Mutations in a minibinder against a Katanobacteria nuclease domain

The target was the Phage-Barnase-EndoU-ColicinE5/D-RelE like nuclease 3 domain-containing protein from Katanobacteria, possibly represented by a single domain.

Target sequence: MINTLVNLEDQEEIYTAKSPNGKTIRTHTDYWSKIKNVKHQELKYSLQDALGTISNPDFIHKSLKDDTMQIFYKTQEDGFCLICVVKALNGEGFLVTAYQTKKPKPKGELIWQK

Starting binder sequence: GSSSFKLSESMLREYNFTKEIVKDYLKNEGPSEKLAELAKKLKNAKSAKEARKYMDEIWDEFAKLIN

Backbone model:
Amino acid sequence: MINTLVNLEDQEEIYTAKSPNGKTIRTHTDYWSKIKNVKHQELKYSLQDALGTISNPDFIHKSLKDDTMQIFYKTQEDGFCLICVVKALNGEGFLVTAYQTKKPKPKGELIWQK
Amino acid sequence: GSSSFKLSESMLREYNFTKEIVKDYLKNEGPSEKLAELAKKLKNAKSAKEARKYMDEIWDEFAKLIN
Repeated sequence: MINTLVNLEDQEEIYTAKSPNGKTIRTHTDYWSKIKNVKHQELKYSLQDALGTISNPDFIHKSLKDDTMQIFYKTQEDGFCLICVVKALNGEGFLVTAYQTKKPKPKGELIWQK
Repeated sequence: GSSSFKLSESMLREYNFTKEIVKDYLKNEGPSEKLAELAKKLKNAKSAKEARKYMDEIWDEFAKLIN
């Protein structure tokens, strides 16, 4: 009885996307809401746009600091680049954050491109 | 007692992944007192609610490394 309280509070729906470099990337609706409504209130794209960026990016870079942090880039129809930051290890991953910019400046190693 | 409390299948997968990514980060990128502290708290969590809290804090710390 008490155990269901945790699940009810989260209202979790699990979303996954398969990246072109073979990673299964997960997120939860609660976490996406935190990204959009608390961290990056300027973000005008949907969770589906983020999943699309992960599954069909223009290119992917590693982070300079962390080989397991991968940064997915996809230019949208309105000219903004949607950037999805993923922590990936051993074929699994989790969406860390997302944001948008007109001038992406990738700094780490390019690890995949269309 | 690390994971004796009840977790959903998806939360257990996230719990295990979160422990592995912190372990990997501390090994390969150098010390972070905050991440090490959070990893210990996550390992010692006594409920699913505590585990969820510490996992979210770990992800918040990783998000700061991007900015």

All structures and effects on binding described here were computed, and none was measured.

The first candidate, M11H/E29K/D60Y, weakened predicted binding. In the binder's first helix, M11 had only grazed target E12, while E29 lay against target D66 and near the equally acidic D67. In the third helix, D60 had formed salt bridges with target K34 and K39, which tyrosine cannot do. That may have outweighed any charge benefit from lysine, but the mutant could not be placed reliably on the target, and no one mutation could be blamed.

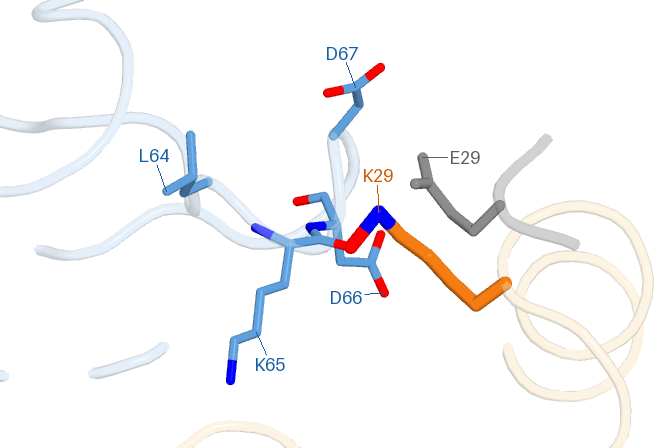
E29K beside target K65, D66 and D67, with the old side chain in gray, the new one in orange and target residues in blue. Dashes in these pictures mark polar contacts in a single prediction; the text counts only contacts that most of the models share.

Computed binding also went down with I21T/E29K, again without a trustworthy model of the complex. I21, in the first helix, had rested against target K87 and L89, and the smaller, polar threonine would offer them less nonpolar surface. E29K was common to both unfavorable candidates, although its own effect remained unknown.

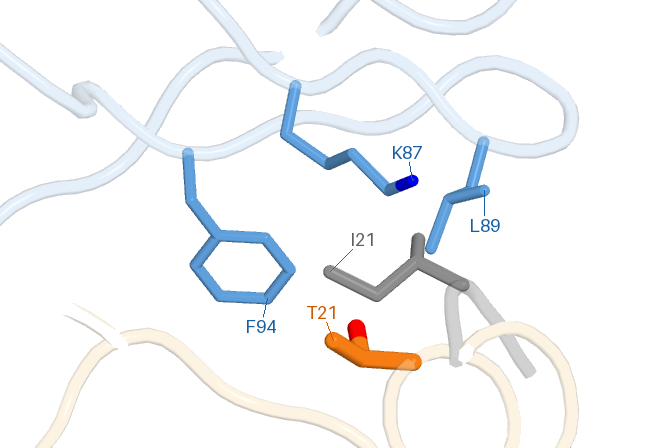
I21T with target K87, L89 and F94.

S10Q alone gave a predicted loss. The serine, near the start of the first helix, had packed against target I14. The longer glutamine may have been hard to accommodate, but its binding arrangement was too uncertain to confirm this.

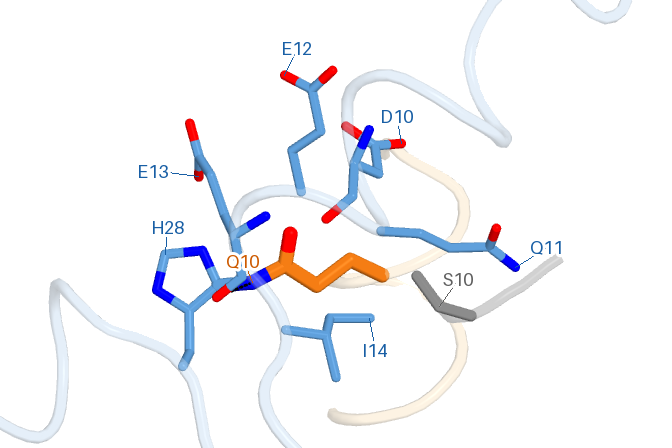
S10Q near target E12, I14 and H28.

The calculation disfavored F62L. In the third helix, F62 had lain against target M69 and K87, whose long side chains suit a broad aromatic face. Leucine presumably covered them less well, although no dependable complex emerged to show it.

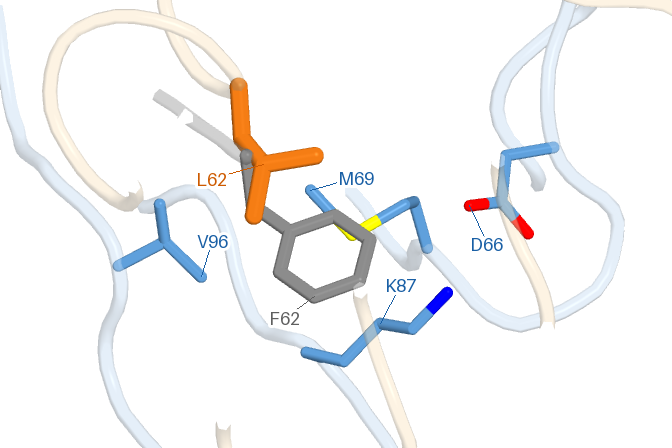
F62L with target D66, M69, K87 and V96.

With D56F, computed binding went up, and this became the best design so far. The third-helix aspartate had made only marginal contact with target Y31 and K34, whereas phenylalanine packed against target D30 and Y31. Exchanging a little-used charge for a ring that could bury surface against the tyrosine probably explained the gain. Binder E14 also acquired a salt bridge to target R26.

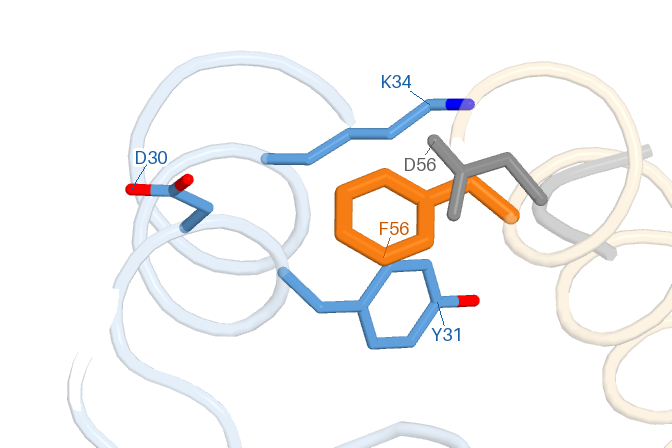
D56F with target D30, Y31 and K34.

On this background, F17L/I66V left predicted binding about the same and was not retained. Leucine at position 17, in the first helix, lost contact with target L89 but still met E92, G93 and F94. Valine at 66, in the third helix, reached target M69 and V85 as isoleucine had. The smaller nonpolar residues thus seemed to preserve most of the packing.

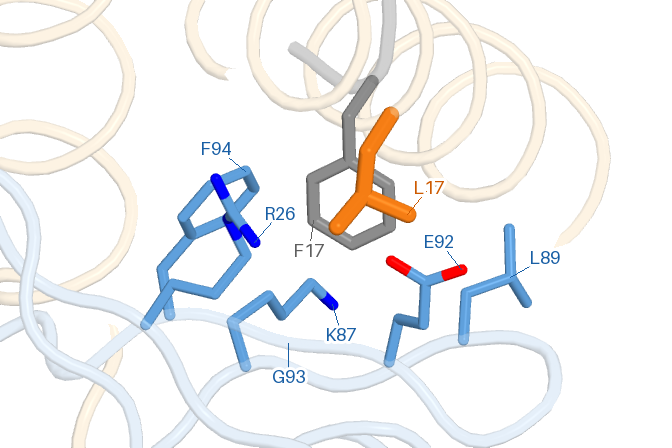
F17L among target L89, E92, G93 and F94.

S8D/M11F was expected to hurt binding. S8, in the loop before the first helix, had packed against target L8, and M11 had brushed target E12 and H28. Neither replacement kept a consistent contact, and the binder shifted, losing the salt bridge from its E14 to target R26. Either the added charge or the bulky ring could have displaced it.

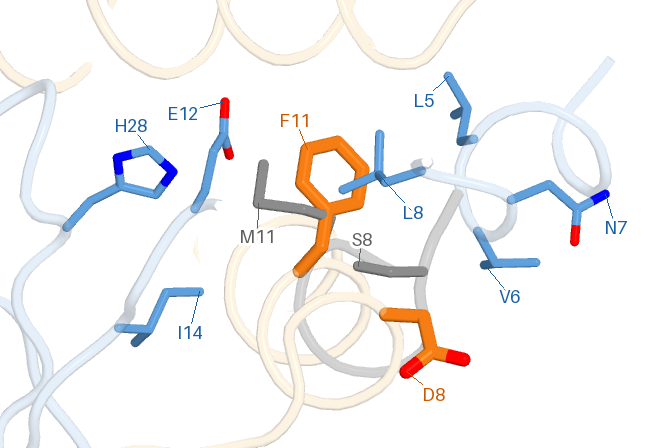
S8D/M11F near target N7, L8, E12 and H28.

S10P/E14S/I66E produced a predicted gain and was carried forward with D56F. Proline, which is often well tolerated at the start of a helix, packed against target L5, and its backbone hydrogen-bonded to target R26. Further along that helix, S14 gave up the glutamate's salt bridge but made hydrogen bonds to target R26 and H28. E66 lost target V85, kept M69 and added a hydrogen bond to S63. The compact residues at 10 and 14 may have let the helix sit closer, but the gain belonged to the three mutations together.

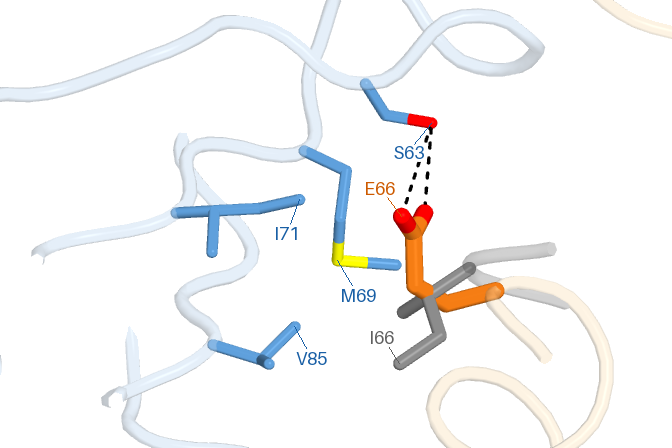
I66E with target S63, M69, I71 and V85.

Predicted binding was weaker for S14Y/E20Q/A63F. Tyrosine packed against target F94 but gave up the serine's hydrogen bonds to target R26 and H28, and the backbone bond from binder P10 disappeared too. Q20, in the first helix, settled against target L89, while F63, in the third, added target K39 to the alanine's contact with T97. The extra packing apparently did not make up for the lost polar contacts.

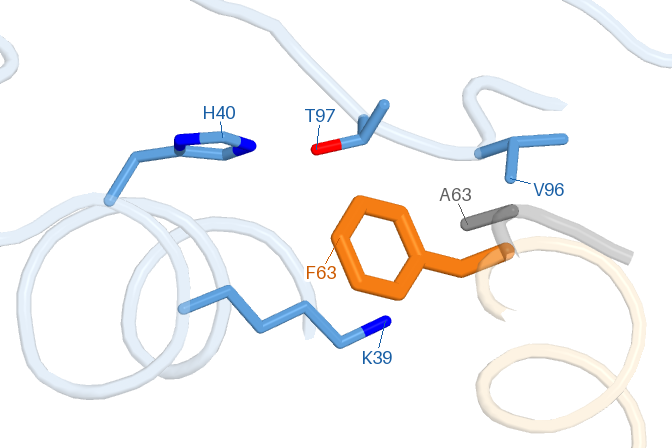
A63F with target K39, H40, V96 and T97.

F62E/E66P caused a large predicted loss. E62 formed a salt bridge with target K87, but abandoned target M69 and brought negative charge close to target D66. P66 lost the contacts with target S63 and M69, and proline this late in a helix may have distorted it. Binder P10 and S14 also lost their hydrogen bonds to target R26. Together with F62L, the result suggested that the ring at 62 was hard to replace.

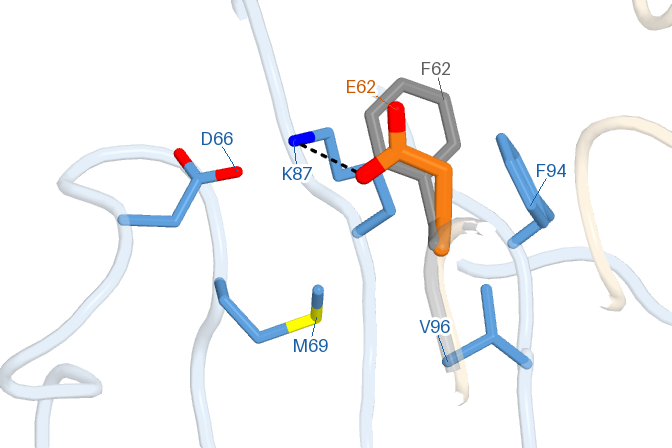
F62E with target D66, M69, K87 and V96.

E20Q by itself made no appreciable difference to computed binding and was set aside. Glutamine lay more fully against target L89 than glutamate had, without evident benefit. The earlier loss with S14Y/E20Q/A63F therefore probably arose at position 14 or 63.

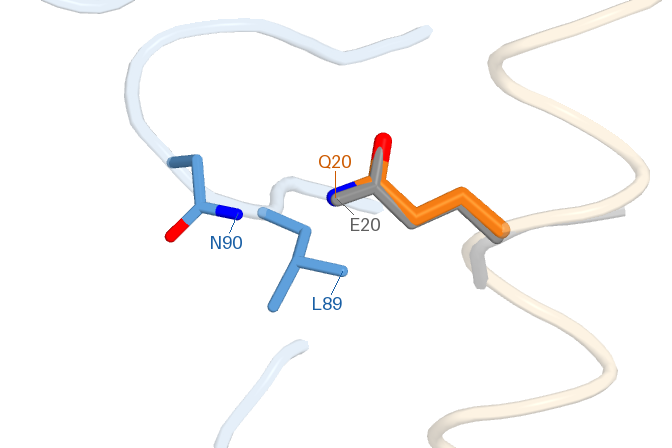
E20Q beside target L89 and N90.

Computed binding fell sharply with Y25L/E29M, both in the first helix. Y25 had packed against target D66, which leucine scarcely reached. Methionine removed the repulsion between binder E29 and target D66 and D67, but made only a glancing contact with target K65. The hydrogen bonds to target R26 were lost as well. The tyrosine may have helped to seat the whole helix, although the two mutations were not separated.

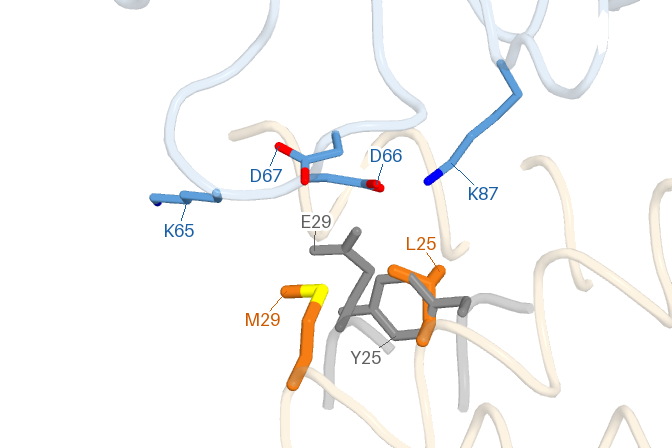
Y25L/E29M with target K65, D66, D67 and K87.

I21M was essentially neutral in the calculation and was not adopted. Isoleucine had contacted target K87, L89 and F94, while methionine kept only K87. The contacts did not explain why this cost so little.

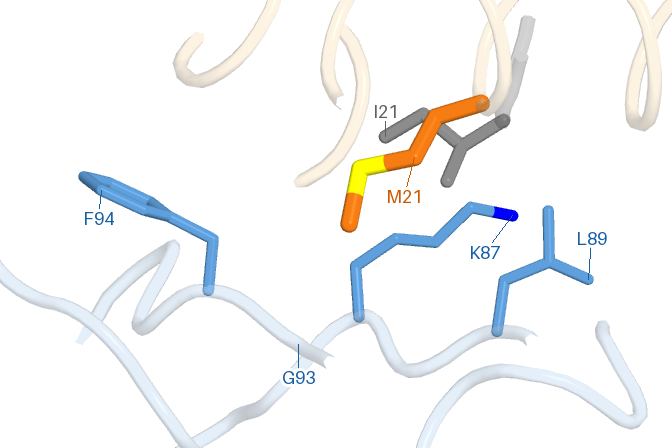
I21M with target K87, L89, G93 and F94.

R52K strengthened predicted binding and joined the best design so far. From the third helix, arginine had formed salt bridges with an acidic patch made of target D10, E12 and D30. Lysine kept the positive charge, pairing with and packing against D30, and binder M11 gained contact with target E12. The slimmer side chain may have fitted better, since the salt bridges alone did not account for the improvement.

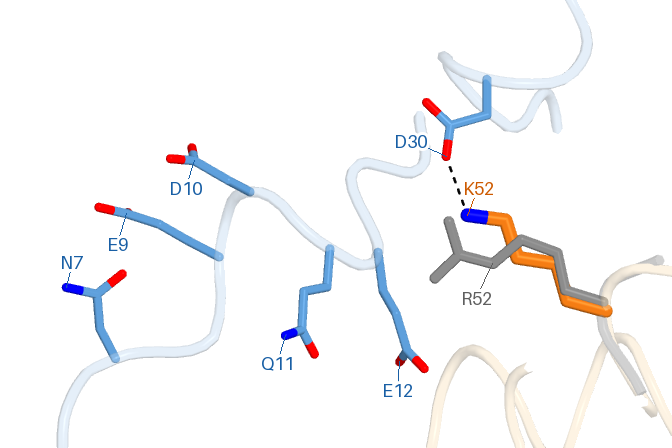
R52K with target E9, D10, E12 and D30.

L65F lowered computed binding. At the end of the third helix, leucine had been just within reach of target K65, and phenylalanine merely skimmed target K65 and D66. The neighboring binder E66 gained packing on target V85 but lost a backbone hydrogen bond to target K65. The ring seemed to disturb the helix end without finding a surface of its own.

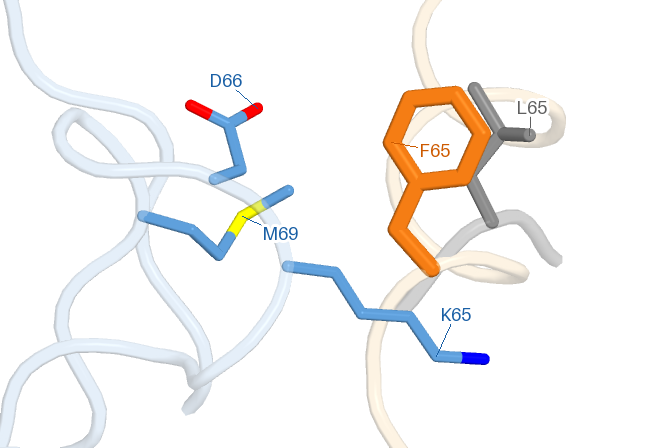
L65F near target K65, D66 and M69.

Predicted binding was little changed by S4N/F17M, which was not kept. Position 4, in the binder's opening loop, had no lasting contact with the target as either residue. M17 exchanged target L89 for R26 while retaining E92, G93 and F94. As with leucine, this suggested that the site could accept a nonaromatic hydrophobic side chain.

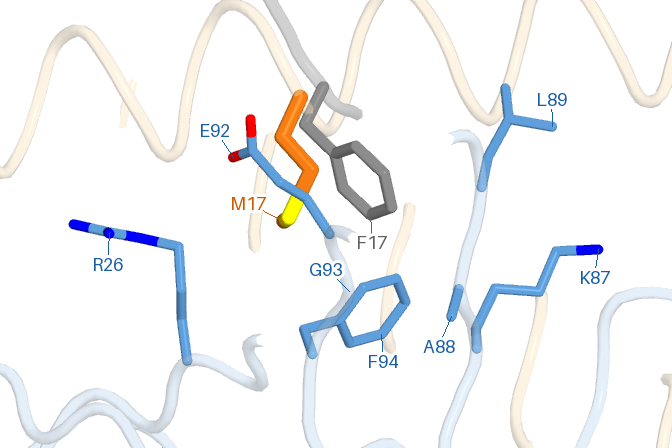
F17M with target R26, L89, E92, G93 and F94.

S14D/F17M/N67Q was disfavored by the calculation. Aspartate formed a salt bridge with target R26 and kept a hydrogen bond to H28, but lost the serine's packing on target F94. M17 again missed target L89, and the terminal residue 67 stayed at the fringe of target K65. Because F17M had been tolerated before, S14D was the likeliest cause, perhaps because a charged group is costly to bury there.

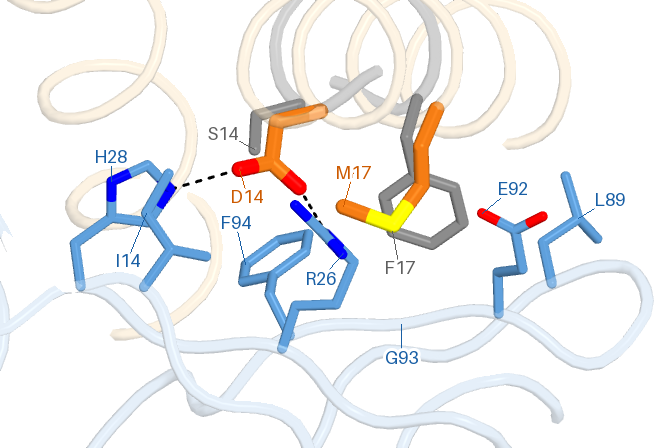
S14D/F17M with target R26, H28, L89 and F94.

E20R/W59L was expected to help binding, and both mutations were carried forward. E20 had packed against target L89 and hydrogen-bonded to N90, whereas arginine formed a salt bridge with target E92. In the third helix, leucine retained the tryptophan's packing on target Y31 and F94 but no longer touched H28. Binder S8 also gained hydrogen bonds with target L8 and E9. The new charge pair, a closer fit allowed by the smaller residue, or both could have been responsible.

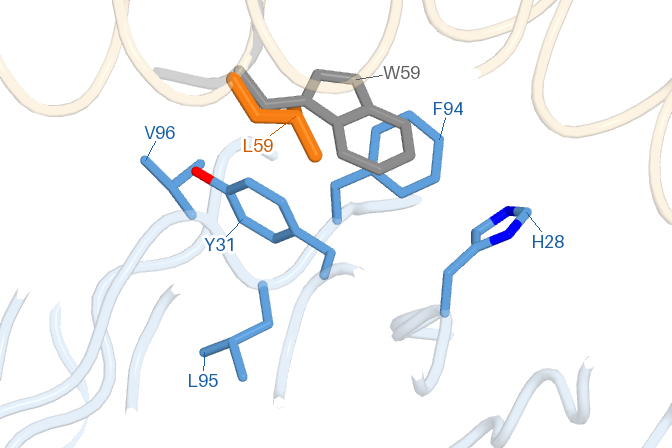
W59L with target H28, Y31, F94 and V96.

With I21Y/M55H, predicted binding was much weaker. Tyrosine still met target K87 and L89 and added a hydrogen bond to T68. H55, in the third helix, pressed against target H28, which methionine had hardly touched. Binder S8, however, lost its hold on target L8 and E9, suggesting that the rings had pushed the binder out of position despite their local gains.

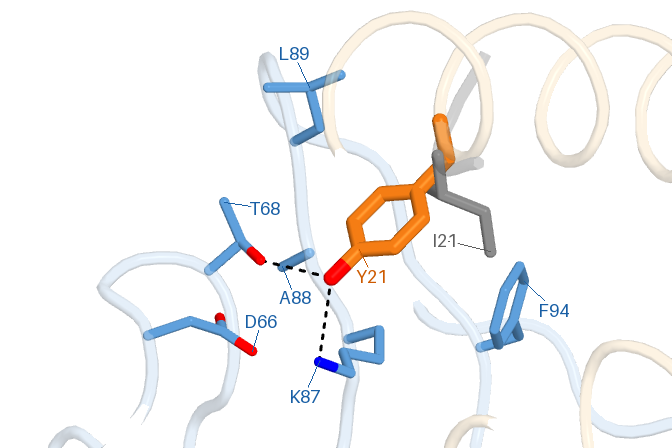
I21Y with target T68, K87, L89 and F94.

The best design overall was therefore S10P/E14S/E20R/R52K/D56F/W59L/I66E. Its interface was modelled with confidence, and its predicted binding was far stronger than that of the starting design.

Final binder sequence: GSSSFKLSEPMLRSYNFTKRIVKDYLKNEGPSEKLAELAKKLKNAKSAKEAKKYMFEILDEFAKLEN

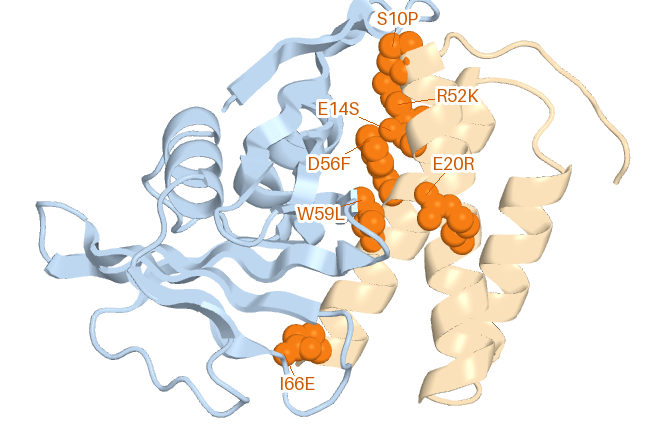
The final complex, with the target in pale blue, the binder in pale orange and the side chains that differ from the start as orange spheres.

The predictions favored a binder whose first and third helices carried nonpolar packing bordered by matched charges. In the third helix, this meant phenylalanine at 56 against target Y31, phenylalanine at 62 against target M69 and K87, and a hydrophobic residue at 59, where leucine sufficed. In the first, it meant phenylalanine, leucine or methionine at 17 against target F94, isoleucine or methionine at 21 against target K87, and retention of Y25 against target D66. The favored charges were K52 facing target D30, R20 facing target E92 and D60 facing target K34 and K39. Hydrogen bonds came from S8 to target L8 and E9, from P10 and S14 around target R26 and H28, and from E66 to target S63, although these residues were never isolated as the source of a gain.

The calculations argued against glutamine at 10, leucine at 62 and phenylalanine at 65. With less certainty, because other mutations accompanied them, they also disfavored tyrosine or aspartate at 14, threonine or tyrosine at 21, glutamate at 62 and proline at 66. Removing the apparent charge conflict at 29 never gave a predicted gain in the combinations tried, and new local contacts were generally not favored when they came at the expense of hydrogen bonds elsewhere along the interface.